# Mutating a minibinder against a Xanthomonadales thioesterase

Target thioesterase: MPVRWRDLDAFNHVNNSKYLSYLEEARLHWMLTVPGMGMDDHVAPVVAAAQLNYRRPITWPSEVVIELFVERLGNTSLTVGHRIVDAKDPQALYCDGHVIMVWIDRESGAAAPLPRPVRDACRAQ

Starting binder, 85 residues: SDYSGVILFPGEGGVSRDTLRRVLERYRGTPIYLMLDDDRFVPLTEETFRRYFAAYGPDLAEAFRAALAAMSPEERELIERYFVR

The binder's first strand pairs with a target strand through backbone hydrogen bonds to Val64, Ile66 and Leu68. Beside it lies a target helix bearing Tyr22, Ala26, His29, Trp30 and Thr33, while the binder's first helix meets target Glu63, Glu67, Lys88 and Pro90.

All structures and binding outcomes here are computed predictions, not experimental measurements. Each design mutates the incumbent, the best binder so far, and is compared with it.

## Design 1: G5M, E75R

Binder Gly5 offers only backbone bonding to target Leu68, and Glu75 has no steady contact. What do larger side chains do here?

Result: Predicted binding is improved, and this becomes the incumbent. Met5 keeps the backbone bond and packs against target Trp30 and Leu68, while Arg75 merely grazes Gln125. Covering that hydrophobic patch probably helps, though neither mutation is tested alone.

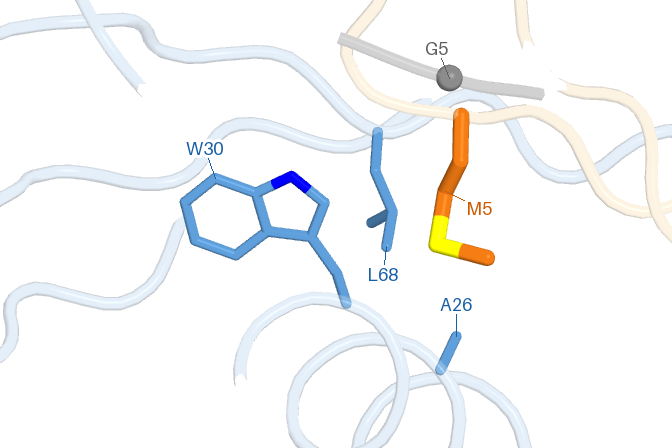
G5M beside target Ala26, Trp30 and Leu68, with old side chains gray, new ones orange and target residues blue. These views use one predicted model apiece and draw its polar contacts as dashes; the discussion ignores those that don't recur across predictions.

## Design 2: V6T, Y33K

Binder Val6 rests on target Val65 and Glu67, and Tyr33 on His29. Can more polar residues stand in?

Result: Predicted binding is greatly reduced, and the binder adopts another pose. Thr6 brushes target Ala50 and Gln51, and Lys33 has no steady partner. Losing nonpolar packing may unsettle the original arrangement.

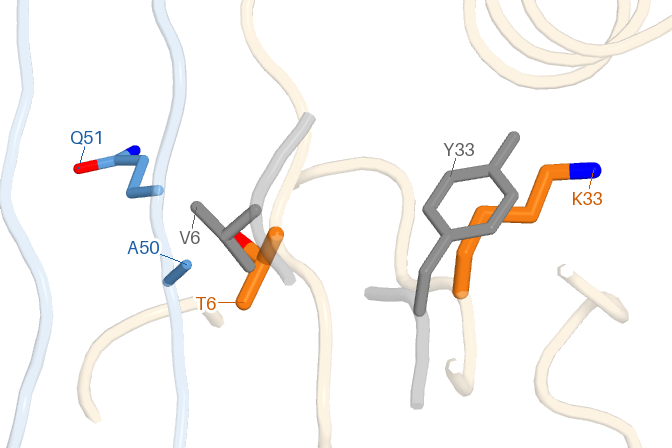
V6T and Y33K with target Ala50 and Gln51, the old binder overlaid on the new pose.

## Design 3: L8N, V15D

Binder Leu8 lightly touches target Val64, Val65 and Ala87, and Val15 grazes Glu63. Do such marginal contacts matter?

Result: The pair is predicted to weaken binding sharply, leaving no reliable pose. These hydrophobic residues may support the binder's fold, or Asp15 may repel target Glu63.

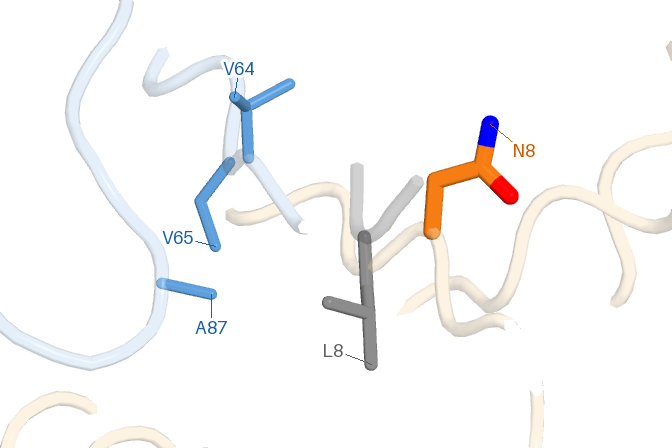
L8N overlaid on the earlier pose, near target Val64, Val65 and Ala87.

## Design 4: S4L, Y82L

Binder Ser4 touches target Trp30 and hydrogen-bonds to Leu68 and Gln125. Tyr82 packs on target Leu32 and Thr33, bonding to the Leu32 backbone. How do two leucines compare?

Result: Predicted binding is improved, giving a new incumbent. Leu4 loses the Gln125 bonds but keeps strand pairing and nestles against target Trp30, Leu68, Phe69 and Val70. Leu82 retains contact with Leu32. Added hydrophobic burial plausibly outweighs the lost hydrogen bonds.

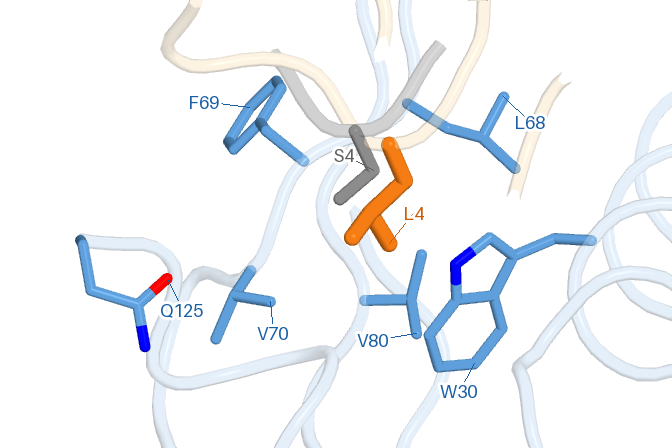
S4L among target Trp30, Leu68, Phe69, Val70, Val80 and Gln125.

## Design 5: L8Q, R22A, F41Y, E74Q

Binder Leu8 skims the target strand, Arg22 touches target Lys88, Phe41 covers Glu25, Ala26 and His29, and Glu74 meets Pro35. What follows from replacing all four?

Result: No dependable pose emerges, and predicted binding is greatly reduced. As in design 3, Leu8 turns polar, making it a suspect but not a proven cause.

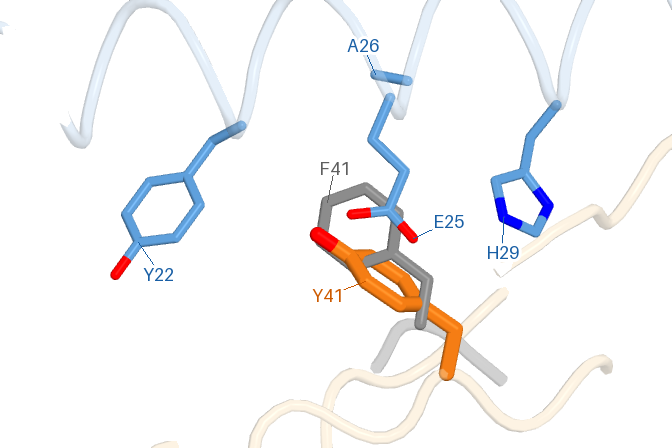
F41Y overlaid on the earlier pose, beside target Tyr22, Glu25, Ala26 and His29.

## Design 6: Y3F, I7V, S16E, D37P

Binder Tyr3 lies against target Glu67 and Phe69, Ile7 touches Ala26 and pairs with Ile66, and Ser16 makes a backbone bond to Glu63. Asp37 has no steady partner. How does this set fare?

Result: It is predicted to strengthen binding and becomes the incumbent. Phe3 keeps its partners, and Val7 keeps only the pairing. Glu16 adds a salt bridge to target Lys88, despite sitting near the like-charged Glu63. That bridge may help, as may loop stiffening by Pro37, which makes no steady contact.

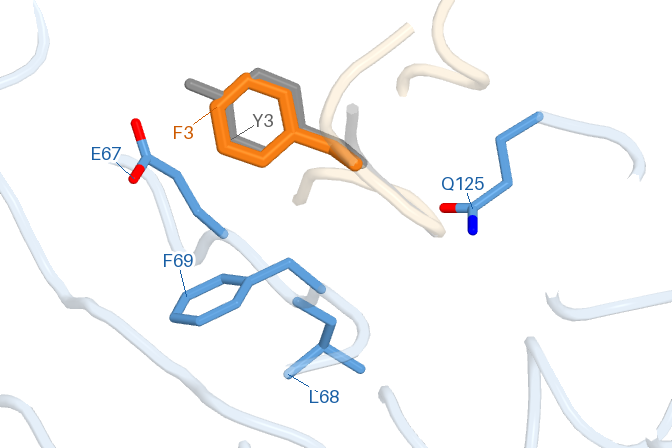
Y3F near target Glu67, Leu68, Phe69 and Gln125.

## Design 7: M5Q, E16Y, D39N, F41H

Binder Met5 and Phe41 pack against the target helix, while Glu16 and Asp39 form salt bridges with target Lys88 and Lys18. What happens when all four change?

Result: Predicted binding is greatly reduced in a different pose. Gln5 now pairs with target Leu52, Tyr16 meets Val46, Ala48 and Val102, and Asn39 and His41 lie by Ser17. Removing hydrophobic packing and both bridges probably leaves too little holding the original site.

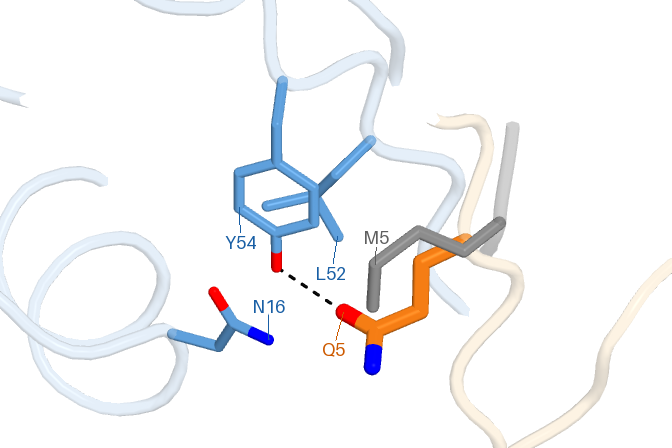
M5Q near target Asn16, Leu52 and Tyr54, the old binder overlaid on the new pose.

## Design 8: P37G, R75Y

Binder Pro37 has no steady target contact, and Arg75 just reaches target Ala124 and Gln125. Do these peripheral positions count?

Result: The mutations are predicted to weaken binding. Tyr75 gains packing on target Thr33, and Gly37 remains without a partner. The contacts do not explain the loss, though a floppier loop might.

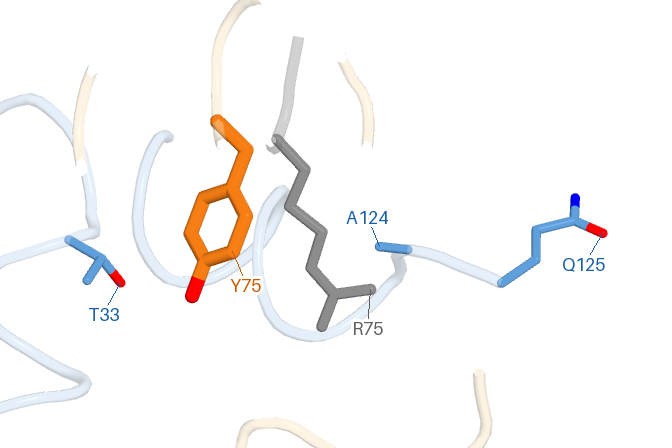
R75Y with target Thr33, Ala124 and Gln125.

## Design 9: L4D, R26L, Y27R, D39V

Binder Leu4 fills the patch around target Trp30. Arg26 and Tyr27 both engage target Glu67, and Asp39 bridges to Lys18. What does redistributing charge achieve?

Result: The pose shifts, and predicted binding is greatly reduced. Arg27 takes over the Glu67 salt bridge and Leu26 stays on Pro90, but Val39 loses its partner. Asp4 hardly touches target Leu68 and Phe69, probably because a carboxylate suits that greasy surface poorly.

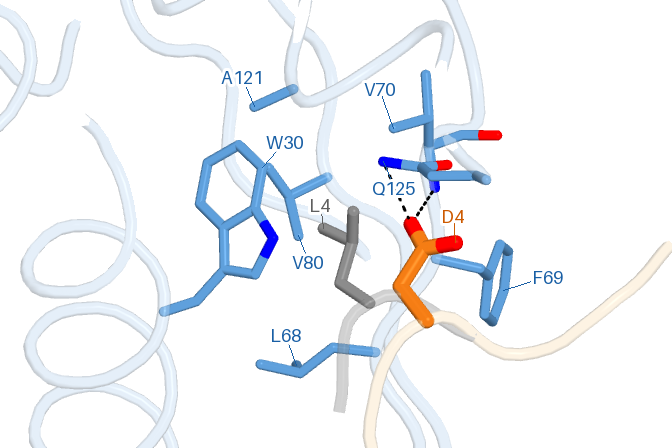
L4D with target Trp30, Leu68, Phe69, Val70 and Gln125.

## Design 10: F9K, F41V

Binder Phe9 packs on target Tyr22, Val64 and Ile66, and Phe41 spans Tyr22, Glu25, Ala26 and His29. Are the two rings replaceable?

Result: This pair is predicted to weaken binding greatly. Lys9 keeps its backbone bond to target Val64 but loses Ile66, and Val41 reaches only His29. Thinner coverage of the hydrophobic surface between strand and helix is the likely cost.

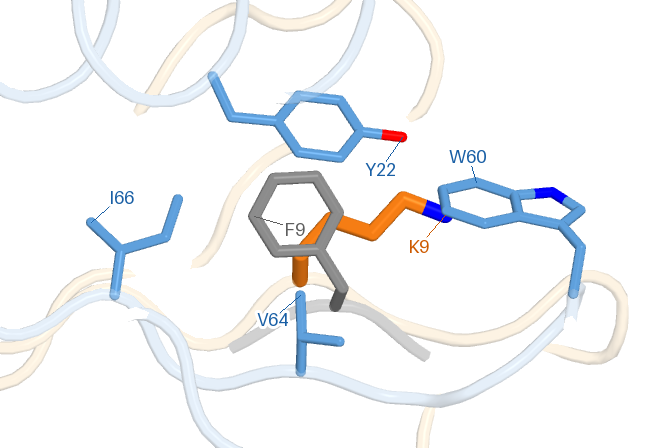
F9K beside target Tyr22, Trp60, Val64 and Ile66.

## Design 11: L4V, P37W

Binder Leu4 contacts target Trp30, Leu68, Phe69, Val70 and Gln125, whereas Pro37 has no steady partner. What if one shrinks and the other grows?

Result: Predicted binding is greatly reduced. The strand slips, so binder Asp2 pairs with target Leu68, Val4 grazes Val65 and Ile66, and Trp37 finds no steady contact. Valine may be too short to hold the strand in register.

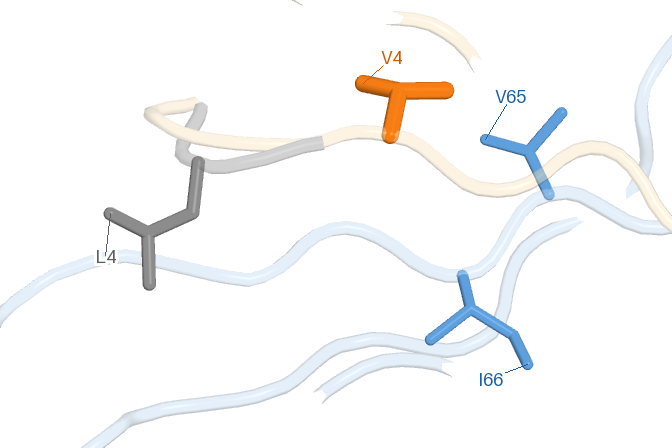
L4V near target Val65 and Ile66, the old binder overlaid on the new pose.

## Design 12: L8I, E16Y, L36F, D39W

Binder Glu16 and Asp39 bridge to target Lys88 and Lys18. Leu8 skims the target strand, and Leu36 has no steady contact. Can aromatic packing substitute for charge?

Result: Here predicted binding is sharply reduced. Trp39 packs on target Lys18, Ser21 and Tyr22, and Tyr16 on Glu63, but both salt bridges vanish. Their loss may be responsible, or Ile8 and Phe36, which add no contacts, may disturb the fold.

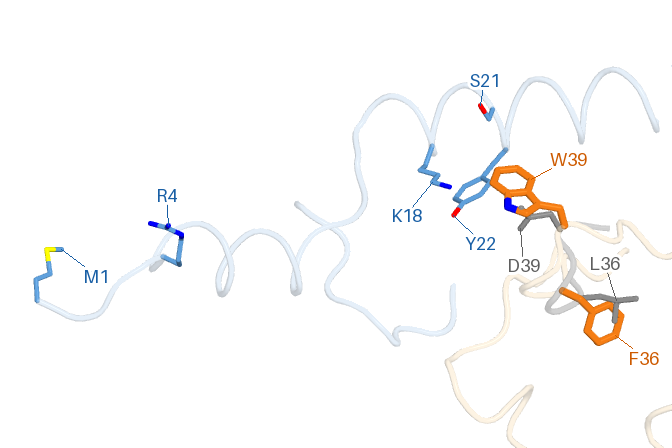
D39W and L36F with target Met1, Arg4, Lys18, Ser21 and Tyr22.

## Design 13: Y33W, F41Q

Binder Tyr33 and Phe41 both touch target His29, with Phe41 extending along the helix to Tyr22. How do a larger ring and an amide fare?

Result: Predicted binding is essentially unchanged, and the incumbent stays. Trp33 still meets target His29, while Gln41 packs on Glu25 and hydrogen-bonds to His29 and the Tyr22 backbone. These bonds may compensate for the missing ring on this partly polar surface.

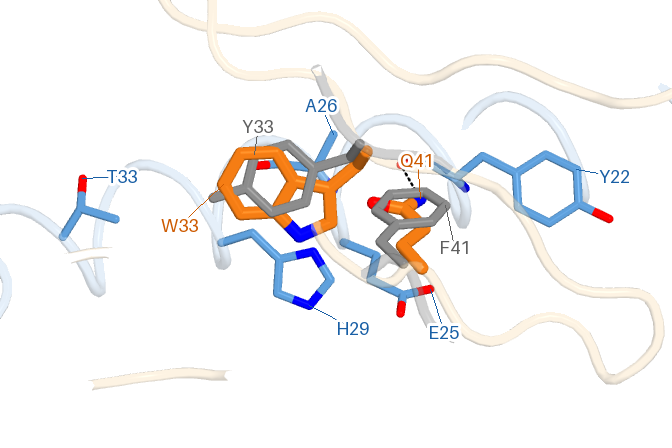
F41Q and Y33W against target Tyr22, Glu25, Ala26, His29 and Thr33.

## Design 14: F9D, E16R, Y27M, L78T

Binder Phe9 covers target Tyr22, Val64 and Ile66, Glu16 bridges to Lys88, Tyr27 contacts Val65 and Glu67, and Leu78 touches Thr33. What is the combined effect?

Result: The set is predicted to weaken binding severely. Asp9 hydrogen-bonds to target Tyr19 but abandons Tyr22 and Ile66. Arg16 cannot form a salt bridge with Lys88, Met27 loses steady contact, and Thr78 stays on Thr33. Several losses probably add up.

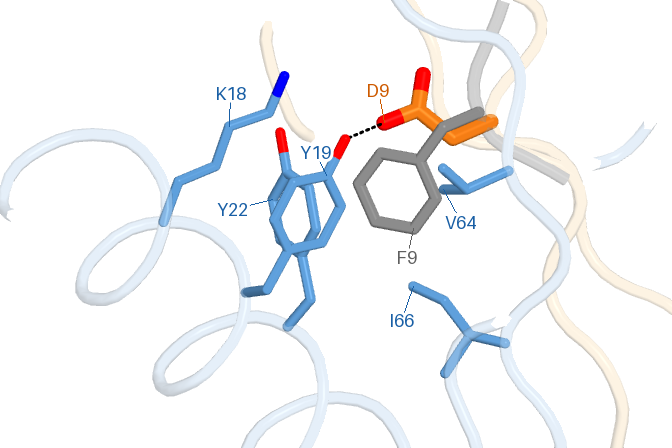
F9D among target Lys18, Tyr19, Tyr22, Val64 and Ile66.

## Design 15: E12A, L78Q

Binder Glu12 leans on target Trp60, and Leu78 on Thr33. Are these side chains needed?

Result: Predicted binding is about unchanged, so the incumbent remains. Ala12 touches target Trp60 and Pro61, and Gln78 only brushes Thr33 and Pro35. Neither original side chain appears essential.

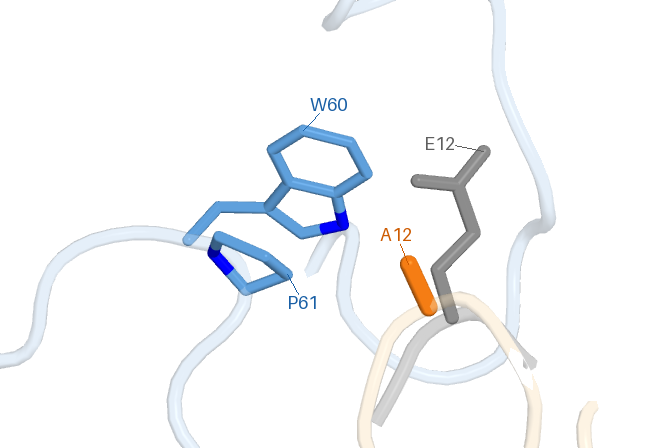
E12A next to target Trp60 and Pro61.

## Design 16: M5I, F9P

Binder Met5 packs on target Ala26, His29, Trp30 and Leu68, and Phe9 both packs and pairs with Val64. Will other nonpolar residues serve?

Result: Predicted binding is greatly reduced, with no trustworthy pose. Proline lacks a backbone amide hydrogen and probably disrupts strand pairing, although branched Ile5 could also fit poorly.

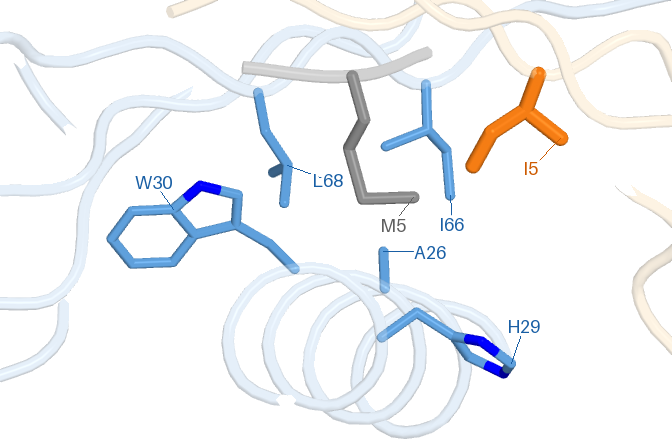
M5I overlaid on the earlier pose, among target Ala26, His29, Trp30, Ile66 and Leu68.

## Design 17: L4A, R26K, D39E, R75Y

Binder Leu4 sits in the patch by target Trp30, Arg26 and Asp39 bridge to Glu67 and Lys18, and Arg75 grazes Ala124 and Gln125. How do two charge-preserving swaps fare alongside alanine and tyrosine?

Result: Predicted binding is reduced. Glu39 bridges to target Arg6 and Lys18, Lys26 bonds to the Ala87 backbone, and Tyr75 has no steady partner. Ala4 slides away as binder Asp2 pairs with target Leu68, again suggesting that leucine sets the register.

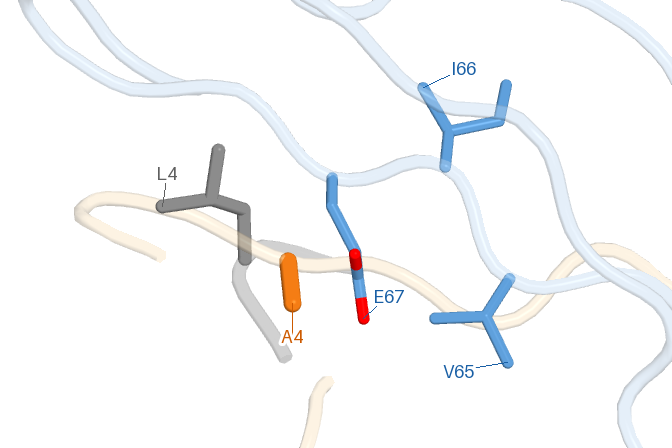
L4A near target Val65, Ile66 and Glu67, the old binder overlaid on the new pose.

## Design 18: E12S, V23M, R26Q, M35I

Binder Glu12 touches target Trp60, Val23 grazes Val65 and Ala87, Arg26 bridges to Glu67, and Met35 meets Tyr22. What do these substitutions bring?

Result: They are predicted to weaken binding greatly. Met23 packs on target Val65 and Ile35 on Tyr22, but Ser12 and Gln26 make only glancing contacts. Losing the Glu67 bridge may contribute, as may binder Phe3 leaving target Phe69 and Phe9 leaving Ile66.

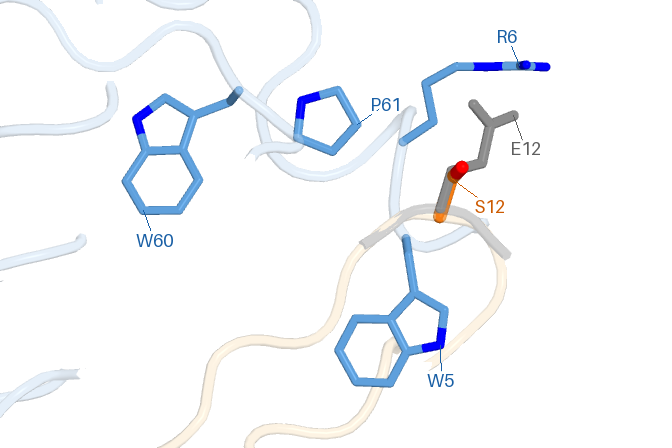
E12S with target Trp5, Arg6, Trp60 and Pro61.

## Design 19: E12Y, P37V

Binder Glu12 rests on target Trp60, and Pro37 has no steady target contact. Can these loops take tyrosine and valine?

Result: No credible pose forms, and predicted binding is greatly reduced. Tyrosine may crowd the site, or the other loop may need its proline; the contacts cannot settle this.

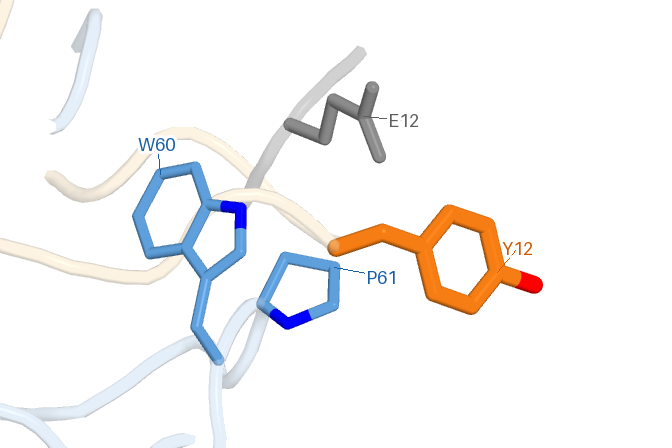
E12Y overlaid on the earlier pose, beside target Trp60 and Pro61.

## The final binder

Design 6 is the best overall, with a confidently modelled interface and predicted binding greatly improved over the start. It carries Y3F, S4L, G5M, I7V, S16E, D37P, E75R and Y82L.

Final sequence: SDFLMVVLFPGEGGVERDTLRRVLERYRGTPIYLMLPDDRFVPLTEETFRRYFAAYGPDLAEAFRAALAAMSPERRELIERLFVR

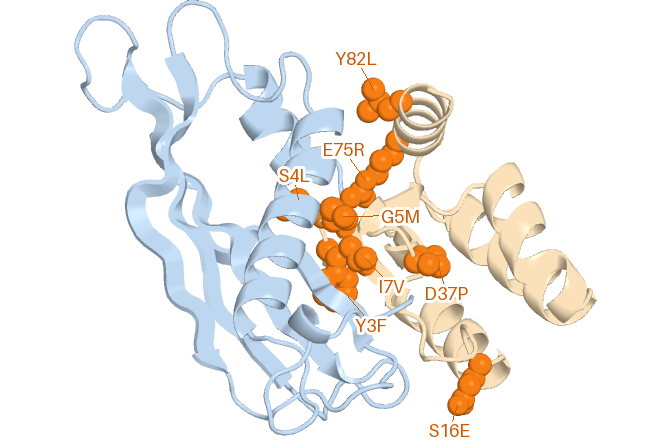
The final complex, with the target pale blue, the binder pale orange and side chains that differ from the start as orange spheres.

## What the target wants

The predictions favor a binder strand paired with target Val64, Ile66 and Leu68 and carrying substantial hydrophobic side chains: Leu4 and Met5 around target Trp30 and Leu68, and Phe9 against Tyr22, Val64 and Ile66. Around this core, they favor acidic binder residues at 16 and 39 facing target Lys88 and Lys18, with binder Arg26 and Tyr27 engaging target Glu67. Binder position 41 accepts phenylalanine or, alongside Trp33, a hydrogen-bonding glutamine. Ala12 and Gln78 are tolerated together.

The predictions disfavor small or charged residues at binder position 4, charge or proline at 9, and polar residues at 5, 6 or 8. Every design replacing binder Leu8 or Pro37 also loses ground, although neither packs firmly on the target. Because mutations always come in groups, these preferences for individual positions remain inferences.